# Interface mutations in a minibinder against a Legionella glucosamine-6-phosphate deaminase-like protein

The target is a glucosamine-6-phosphate deaminase-like protein from Legionella.

Target sequence: MIPIIPEEKWLNFLKDHPLWIPPNSKTIILAPHPDDETLGAGGLIVDLRKKNIDVIIIAVTDGENAYKDMTGLRQIRQKEQEKALQKLGIAKSNIIRLQLEDSAVHLAENQLEHSLLPFINSHTNLIAPWIGDFHSDHEAAGRVAVKIANYLKINLIFYFFWTWHRSTISAISHLPLSIYPLCANTLNLKKMAIACYSSQQRYPANNSILTKKLLKPAERQFEVFLNYKNLY

Starting binder sequence: QKRLSDKEFDELVKEYKKEFKKFIKKKGIKNPSESEFYRVLVEFVRKQGLSHLDVNEQDKLYKKFEKLKKKLFK

Modelled complex:
Amino acid sequence: MIPIIPEEKWLNFLKDHPLWIPPNSKTIILAPHPDDETLGAGGLIVDLRKKNIDVIIIAVTDGENAYKDMTGLRQIRQKEQEKALQKLGIAKSNIIRLQLEDSAVHLAENQLEHSLLPFINSHTNLIAPWIGDFHSDHEAAGRVAVKIANYLKINLIFYFFWTWHRSTISAISHLPLSIYPLCANTLNLKKMAIACYSSQQRYPANNSILTKKLLKPAERQFEVFLNYKNLY
Amino acid sequence: QKRLSDKEFDELVKEYKKEFKKFIKKKGIKNPSESEFYRVLVEFVRKQGLSHLDVNEQDKLYKKFEKLKKKLFK
């Protein structure tokens, strides 16, 4: 896939956005597929874990339908995510696998909501894909996160992935985006975690989803977030 | 997971072309730009619910939109 906006144009647009400082409290991150949390928020995860903040990754699906008729992809992607998240400071016991059906999260939004509620209290930061992130599973996870944040009055923060490839700058330039800068060591750990997702980058040969061009936004010296409360 | 036939892909591209021409005419734009093409395309993608196609189907569709763009702006 070829992004419609070159990375250099994204960098020029983003460089003047305000900095974001995350709250130092329990954080839950929704990952529709194994890698989304690493690509969108891997640097944030490293920095939170260095502060001994509890971080729970909700693996919404196992990304098992990424390639047609690929036997064992579920188990492959589970192991890739466990290895990647360990490099970011997340223990296996802090990865909660919901095993909702890949490409069908919009049909299971009530189930996703009910599965999340036991993990959430009034001090929880909820991090989810943006509700407009150009992928049905990302959009569904974002909608559920909005519903929970409104109901429980907790912090909700959005991250992005498909937006960098499918959006124009003008389509999102009205959003109050924020920048989380990454030091060199944090970025290096993020890149090492990204490399664990072999099935998405190198296998099957020439048909992998994550090309070099699609990975460029995840390799920035910062991450981009949208605080839900700033949309009012 | 929704899959489209080749005919359905061609119909989507045709429909988008109509929407782009309507936008240009309505706004009185004499020399439409590639930026305006992509702005209308993003709105069309959202309106048609195309995020529900699998990633490979979406890639195929975006390649067809790129071909249309090249024809319109050559």

All structures and binding effects described here are predicted by computation; none has been measured.

## The central loop and its flanking helices

Round 1 introduces S51H and D59W into the starting design, which is the first reference. Binder S51, in the loop between helices 2 and 3, lies against target F134 and H135 and hydrogen-bonds to E139 and the S136 backbone. Binder D59, in helix 3, touches target M1. Predicted binding drops, and the variant cannot be placed reliably on the target. Either large ring could crowd its site, and neither is kept.

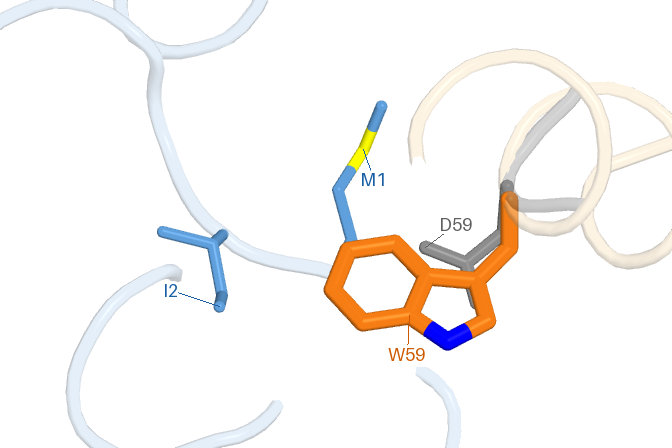
D59W near target M1 and I2, overlaid on the reference pose, with the old side chain gray, the new one orange and target residues blue. In every panel, a dashed line is a polar contact in that particular model; the discussion ignores those that don't recur across predictions.

Round 2 combines Y38I, R46A and Y62H. In binder helix 2, Y38 contacts target I4 and T168, while R46 rests on target G132 and F134 and hydrogen-bonds to the G132 backbone. Y62, in binder helix 3, meets target R166. Modelled with the target, the variant seems a weaker binder and has no well-defined position. Alanine cannot supply arginine's side-chain hydrogen bond, although the lost tyrosines may also matter.

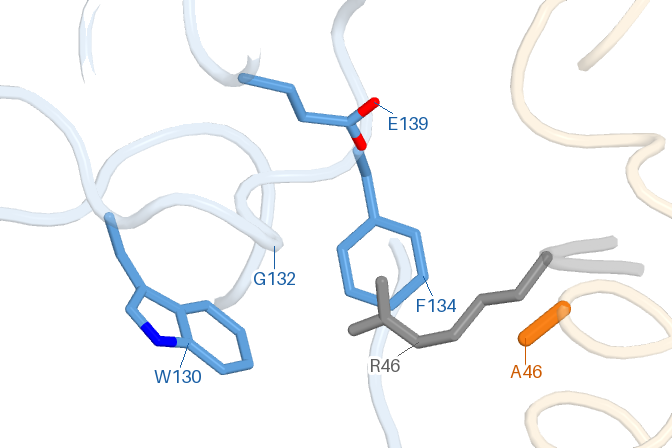
R46A on the reference pose, with target W130, G132, F134 and E139.

Round 3 tests Q1M, R3K and R46S. At the binder's N-terminus, Q1 touches target S103 and R3 grazes target K68; binder R46 bonds to target G132. Predicted affinity is compromised, and no dependable complex emerges. Serine is probably too short to reach as arginine does, but its effect is not isolated.

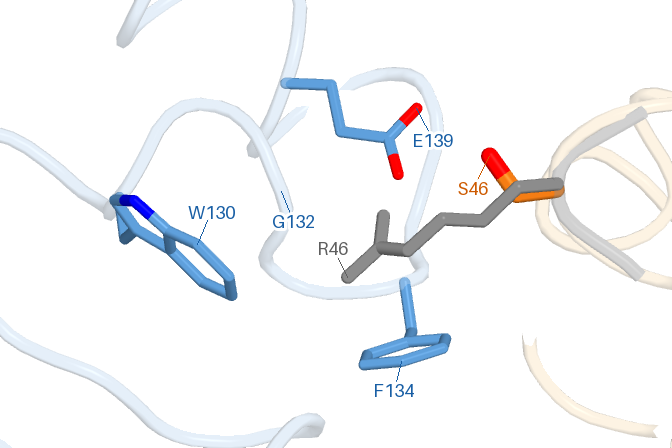
R46S superimposed on the reference pose beside target W130, G132, F134 and E139.

Round 4 makes V42H, Q58E and D59F. Binder V42, in helix 2, sits against target F134 and A171. In binder helix 3, Q58 hydrogen-bonds to target R166 and D59 touches target M1. With these mutations in the sequence, affinity is expected to be lower. The new contacts are uncertain, but a polar ring may fit poorly where valine meets a hydrophobic surface.

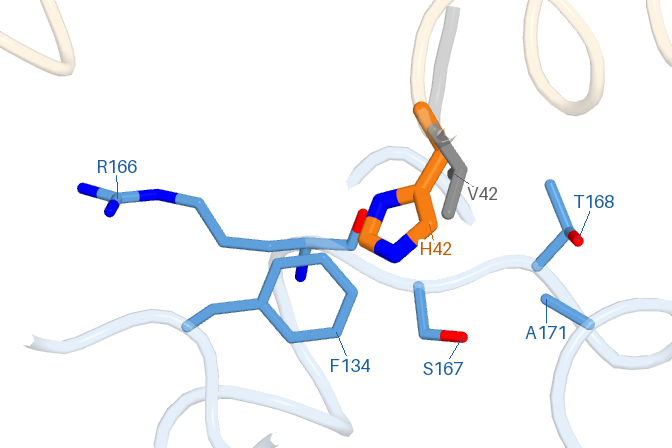
V42H on the reference pose among target F134, R166, S167, T168 and A171.

Round 5 applies Q1K, H52Y and Q58T. Binder H52, in the central loop, leans on target H106 and S136, while binder Q1 and Q58 meet target S103 and R166, respectively. Computed binding falls, with no clear docking arrangement. Threonine may fall short of the arginine, or tyrosine may be too bulky for the loop's site.

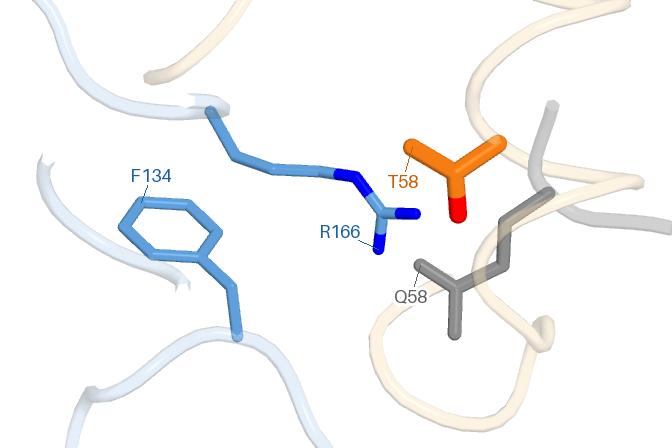
Q58T overlaid on the reference pose next to target F134 and R166.

Round 6 brings in R3P, R46K and D59R, where the original residues touch target K68 (lightly), G132 and F134, and M1, respectively. The modelled variant appears to bind more weakly, and its placement is unresolved. Keeping a positive charge at binder position 46 does not suffice in this combination, though the proline, or a new arginine near target R166, could also be responsible.

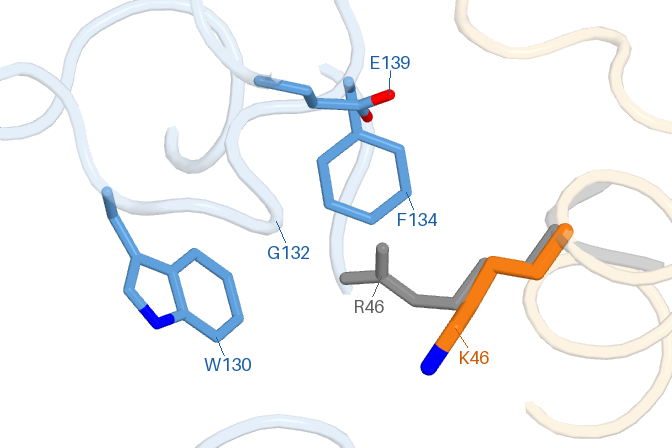
R46K on the reference pose, facing target W130, G132, F134 and E139.

Round 7 joins R46A with V55K and Q58P. Binder V55, early in helix 3, contacts target W162; binder R46 and Q58 hydrogen-bond to target G132 and R166. Affinity is predicted to be impaired, and the bound geometry is undetermined. Each mutation has a plausible cost: alanine removes a hydrogen bond, lysine puts charge at a nonpolar contact, and proline disrupts helices.

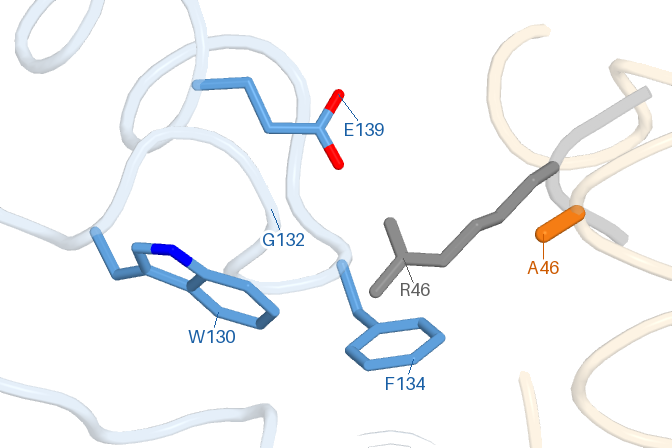
R46A laid over the reference pose, near target W130, G132, F134 and E139.

Round 8 examines Q1L, S51Y and D59F. Binder Q1 and D59 touch target S103 and M1, and binder S51 nestles against target F134 to S136 and E139. Once these mutations are present, expected affinity is lower. No trustworthy pose results. As in round 1, large rings replace small polar residues at binder positions 51 and 59, which suggests crowding.

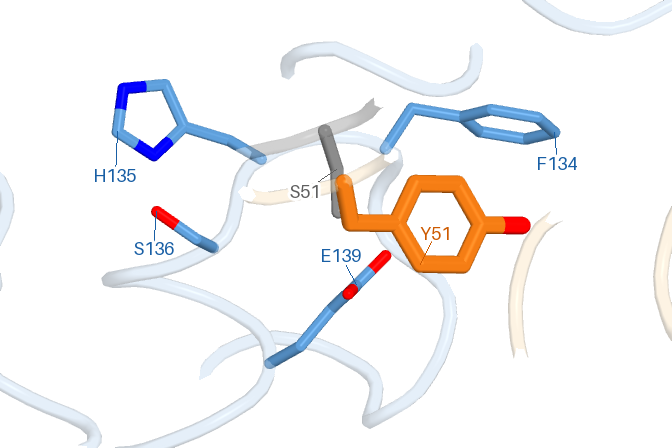
S51Y with target F134, H135, S136 and E139.

Round 9 comprises F23Y, R46A and H52L. Binder F23, in helix 1, has no persistent target contact, whereas binder R46 engages target G132 and F134, and binder H52 meets target H106 and S136. Predicted binding declines, without a settled complex. Every variant lacking R46 has fared worse, which suggests that it matters, although it never changes alone. The starting design is still the reference.

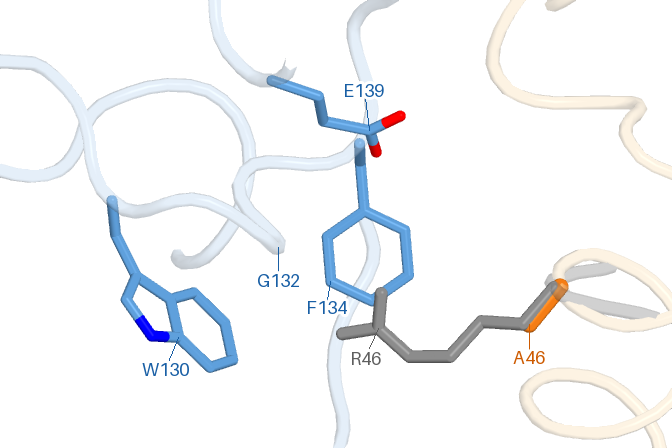
R46A placed on the reference pose alongside target W130, G132, F134 and E139.

## The rim of the interface

Round 10 introduces Q1M, S35E and D54Q. Binder Q1 touches target S103, while S35 in binder helix 2 and D54 in the central loop have no regular target partners. In the modelled complex, this variant seems a far stronger binder, and it becomes the reference.

The new methionine keeps the contact with target S103. Binder E35 and Q54 just reach target S170 and N65, respectively, and binder R39 now rests on target A171. These modest changes do not explain so large a gain. Removing the aspartate may ease repulsion from target E101 and D102, but no single mutation can be credited.

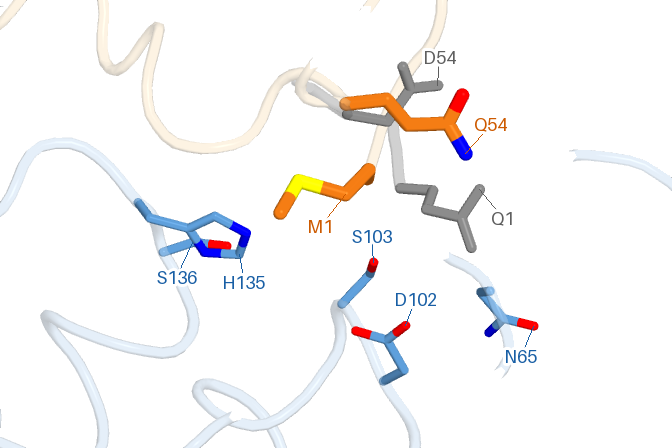
Q1M and D54Q with target N65, D102, S103, H135 and S136.

Round 11 pairs R39K with H52F. In the new reference, binder R39, on helix 2, contacts target S170 and A171, and binder H52 contacts target H106 and S136. Predicted affinity is reduced, so the pair is dropped. The lysine only brushes target T168, while phenylalanine keeps histidine's partners. The cost may lie in looser helix packing or in a nonpolar ring beside polar target residues.

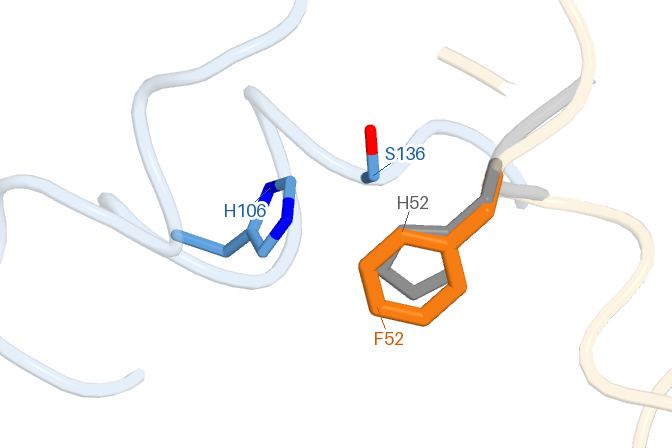
H52F beside target H106 and S136.

Round 12 places V55M and D59E in helix 3, where the original residues touch target W162 and M1, respectively. With both in place, computed affinity is lower, and the reference stands. Binder M55 adds contact with target H135 and binder E59 hydrogen-bonds to the target M1 backbone, but binder Y62 loses target I4. The longer side chains may shift the helix; added contacts alone do not make a better design.

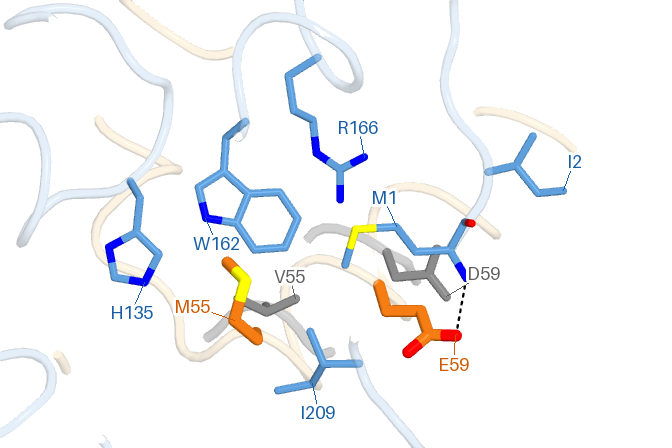
V55M and D59E among target M1, I2, H135, W162, R166 and I209.

Round 13 tests R3Y and Y38L. Binder R3 skims target K68, and binder Y38 lies against target I4. Predicted binding rises sharply, and both mutations pass into the reference.

The new residues keep the same partners, while contacts change elsewhere. Binder K2 now touches target S103, binder Q54 hydrogen-bonds to that serine, and binder V55 reaches target I209. Binder R39 leaves target S170 and A171, so that packing appears dispensable. Removing a positive charge near target K68 may help, and leucine may let the binder settle differently, but the effects cannot be separated.

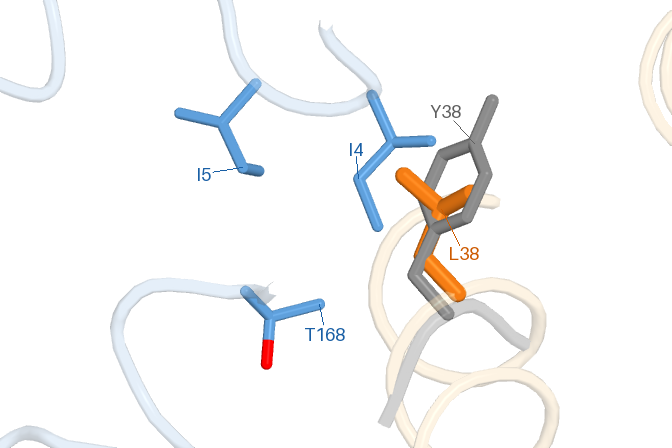
Y38L with target I4, I5 and T168.

## The surface around target S136

Round 14 makes Y3K and S51T. Binder Y3 lightly touches target K68, and binder S51 hydrogen-bonds to target S136 and E139. The variant, as modelled, appears a much weaker binder and is set aside.

Binder K3 brings a like charge close to target K68, a probable penalty. Threonine preserves the hydrogen bonds and also presses on target E139, so its extra methyl may displace the loop. Binder K2, V45 and Q58 lose their packing against target S103, F134 and R166, respectively, while binder R39 returns to target S170 and A171.

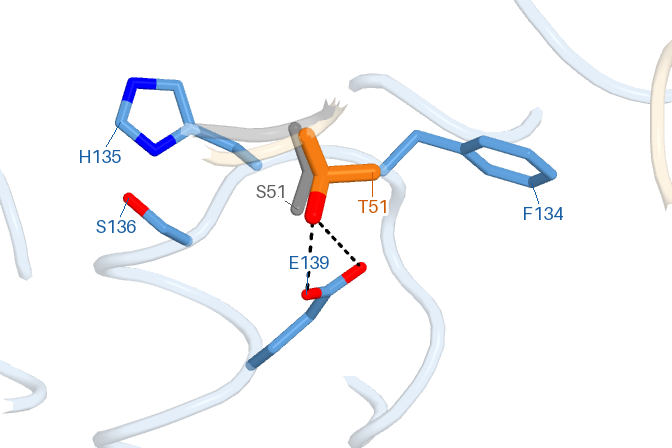
S51T against target F134, H135, S136 and E139.

Round 15 combines K2L, S51H and V55I. Binder K2 touches target S103, binder S51 lies along target F134 to S136, and binder V55 meets target W162 and I209. Predicted affinity is compromised, and none of the mutations is retained.

Leucine keeps the serine contact, and isoleucine adds target M1 and H135. Binder H51 still bonds to target E139 but loses H135 and the backbone bond to S136, and binder V45 and Q58 again lose packing. A residue larger than serine seems to keep the loop from seating closely.

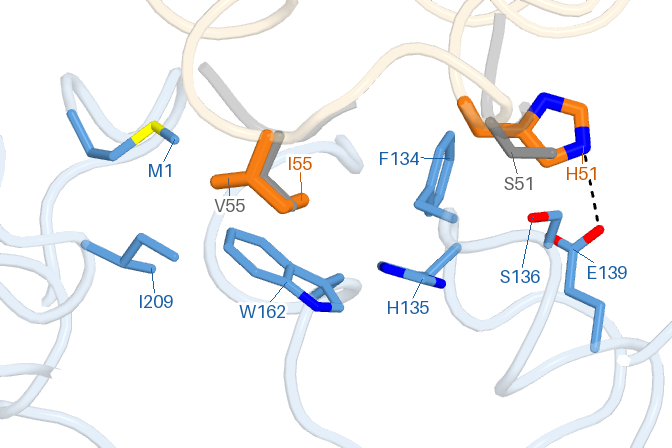
S51H and V55I with target M1, F134, H135, S136, E139, W162 and I209.

Round 16 applies H52L and Q58P. Binder H52 adjoins target H106 and S136, and binder Q58 hydrogen-bonds to target R166. With this pair in the sequence, affinity is expected to be far lower, and the reference is unchanged. No reliable binding mode is found. Proline cannot make glutamine's hydrogen bond and probably distorts helix 3, though leucine may contribute to the loss.

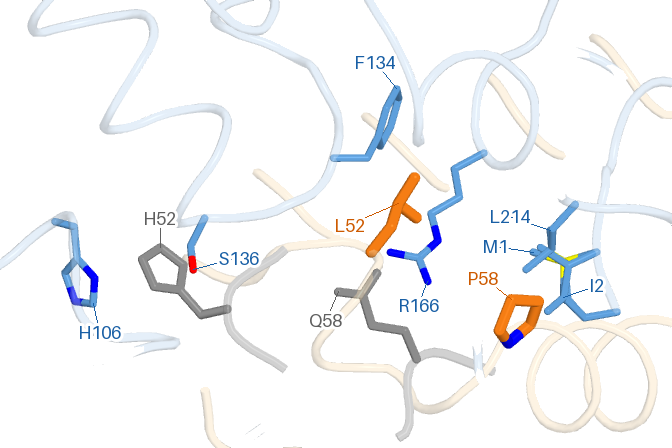
Q58P and H52L on the reference pose, with target residues including H106, F134, S136 and R166.

Round 17 introduces V42G, H52F and V55M. The original residues contact target F134 and S167, H106 and S136, and W162 and I209, respectively. Computed binding drops steeply, and the variant, which has no definite pose, is discarded. Glycine removes a hydrophobic side chain and may loosen helix 2, but the other mutations also occur in the unfavorable variants of rounds 11 and 12.

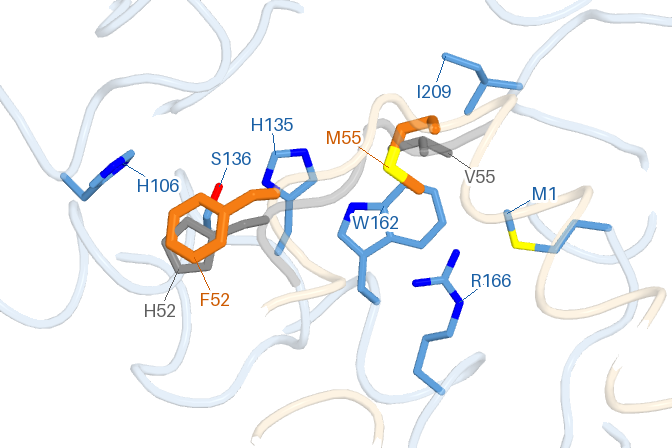
V55M and H52F near target H106, H135, S136, W162 and I209.

Round 18 pairs H52S with E66I. Binder H52 rests on target H106 and S136, and binder E66, in helix 3, grazes target M1. Modelled with the target, the variant seems about as good a binder as the reference, which is kept.

The serine only brushes target S136, as the isoleucine does target I4. Binder Q54 moves its hydrogen bond from target S103 to the A66 backbone, and binder V55 gains target M1. Binder V45 loses target F134, and binder Q58 loses its hydrogen bond to target R166. Gains and losses may cancel; in this setting, neither that bond nor the histidine appears essential.

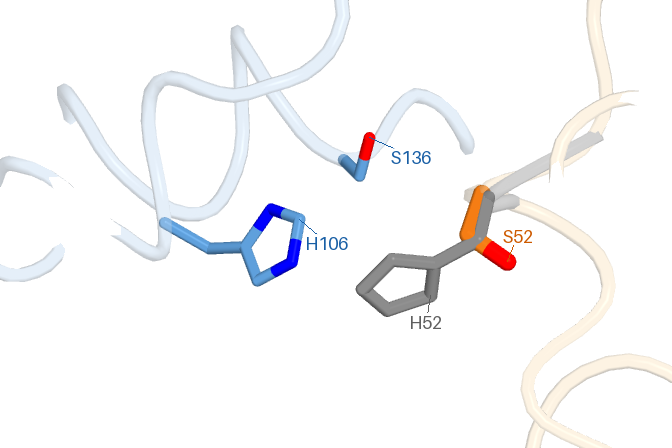
H52S next to target H106 and S136.

## The interface as a whole

The best design is that of round 13, which carries Q1M, R3Y, S35E, Y38L and D54Q. It has a well-defined modelled interface and is predicted to bind far better than the start.

Final binder sequence: MKYLSDKEFDELVKEYKKEFKKFIKKKGIKNPSEEEFLRVLVEFVRKQGLSHLQVNEQDKLYKKFEKLKKKLFK

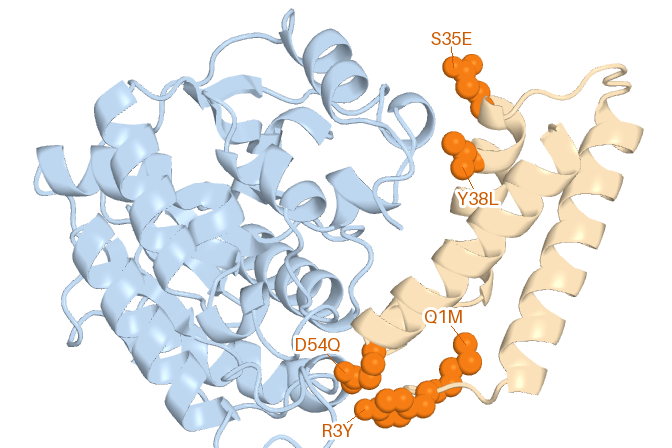
The final complex, with the target pale blue, the binder pale orange and side chains that differ from the start as orange spheres.

The predictions favor a binder that surrounds target F134 with V42, V45, R46 and S51. This calls for compact hydrophobic side chains at binder positions 42 and 45, arginine at 46 to reach the target G132 backbone, and a small serine at 51 to hydrogen-bond with target S136 and E139. On binder helix 3, they favor valine at 55 against target W162 and I209, with Q58, D59 and Y62 offering target R166 a hydrogen bond, a salt bridge and aromatic packing.

At the rim, the favored binder residues are a neutral glutamine at 54 near target S103, leucine at 38 against target I4, and an uncharged tyrosine at 3 beside target K68, together with M1 and E35. Binder position 52 accepts the polar histidine or, alongside E66I, serine.

The predictions disfavor variants that replace binder R46 or V42, enlarge S51, V55 or D59, put leucine, phenylalanine or tyrosine at 52, place lysine next to target K68, or insert proline into helix 3. Every round changes several residues, so each of these preferences is inferred from combinations.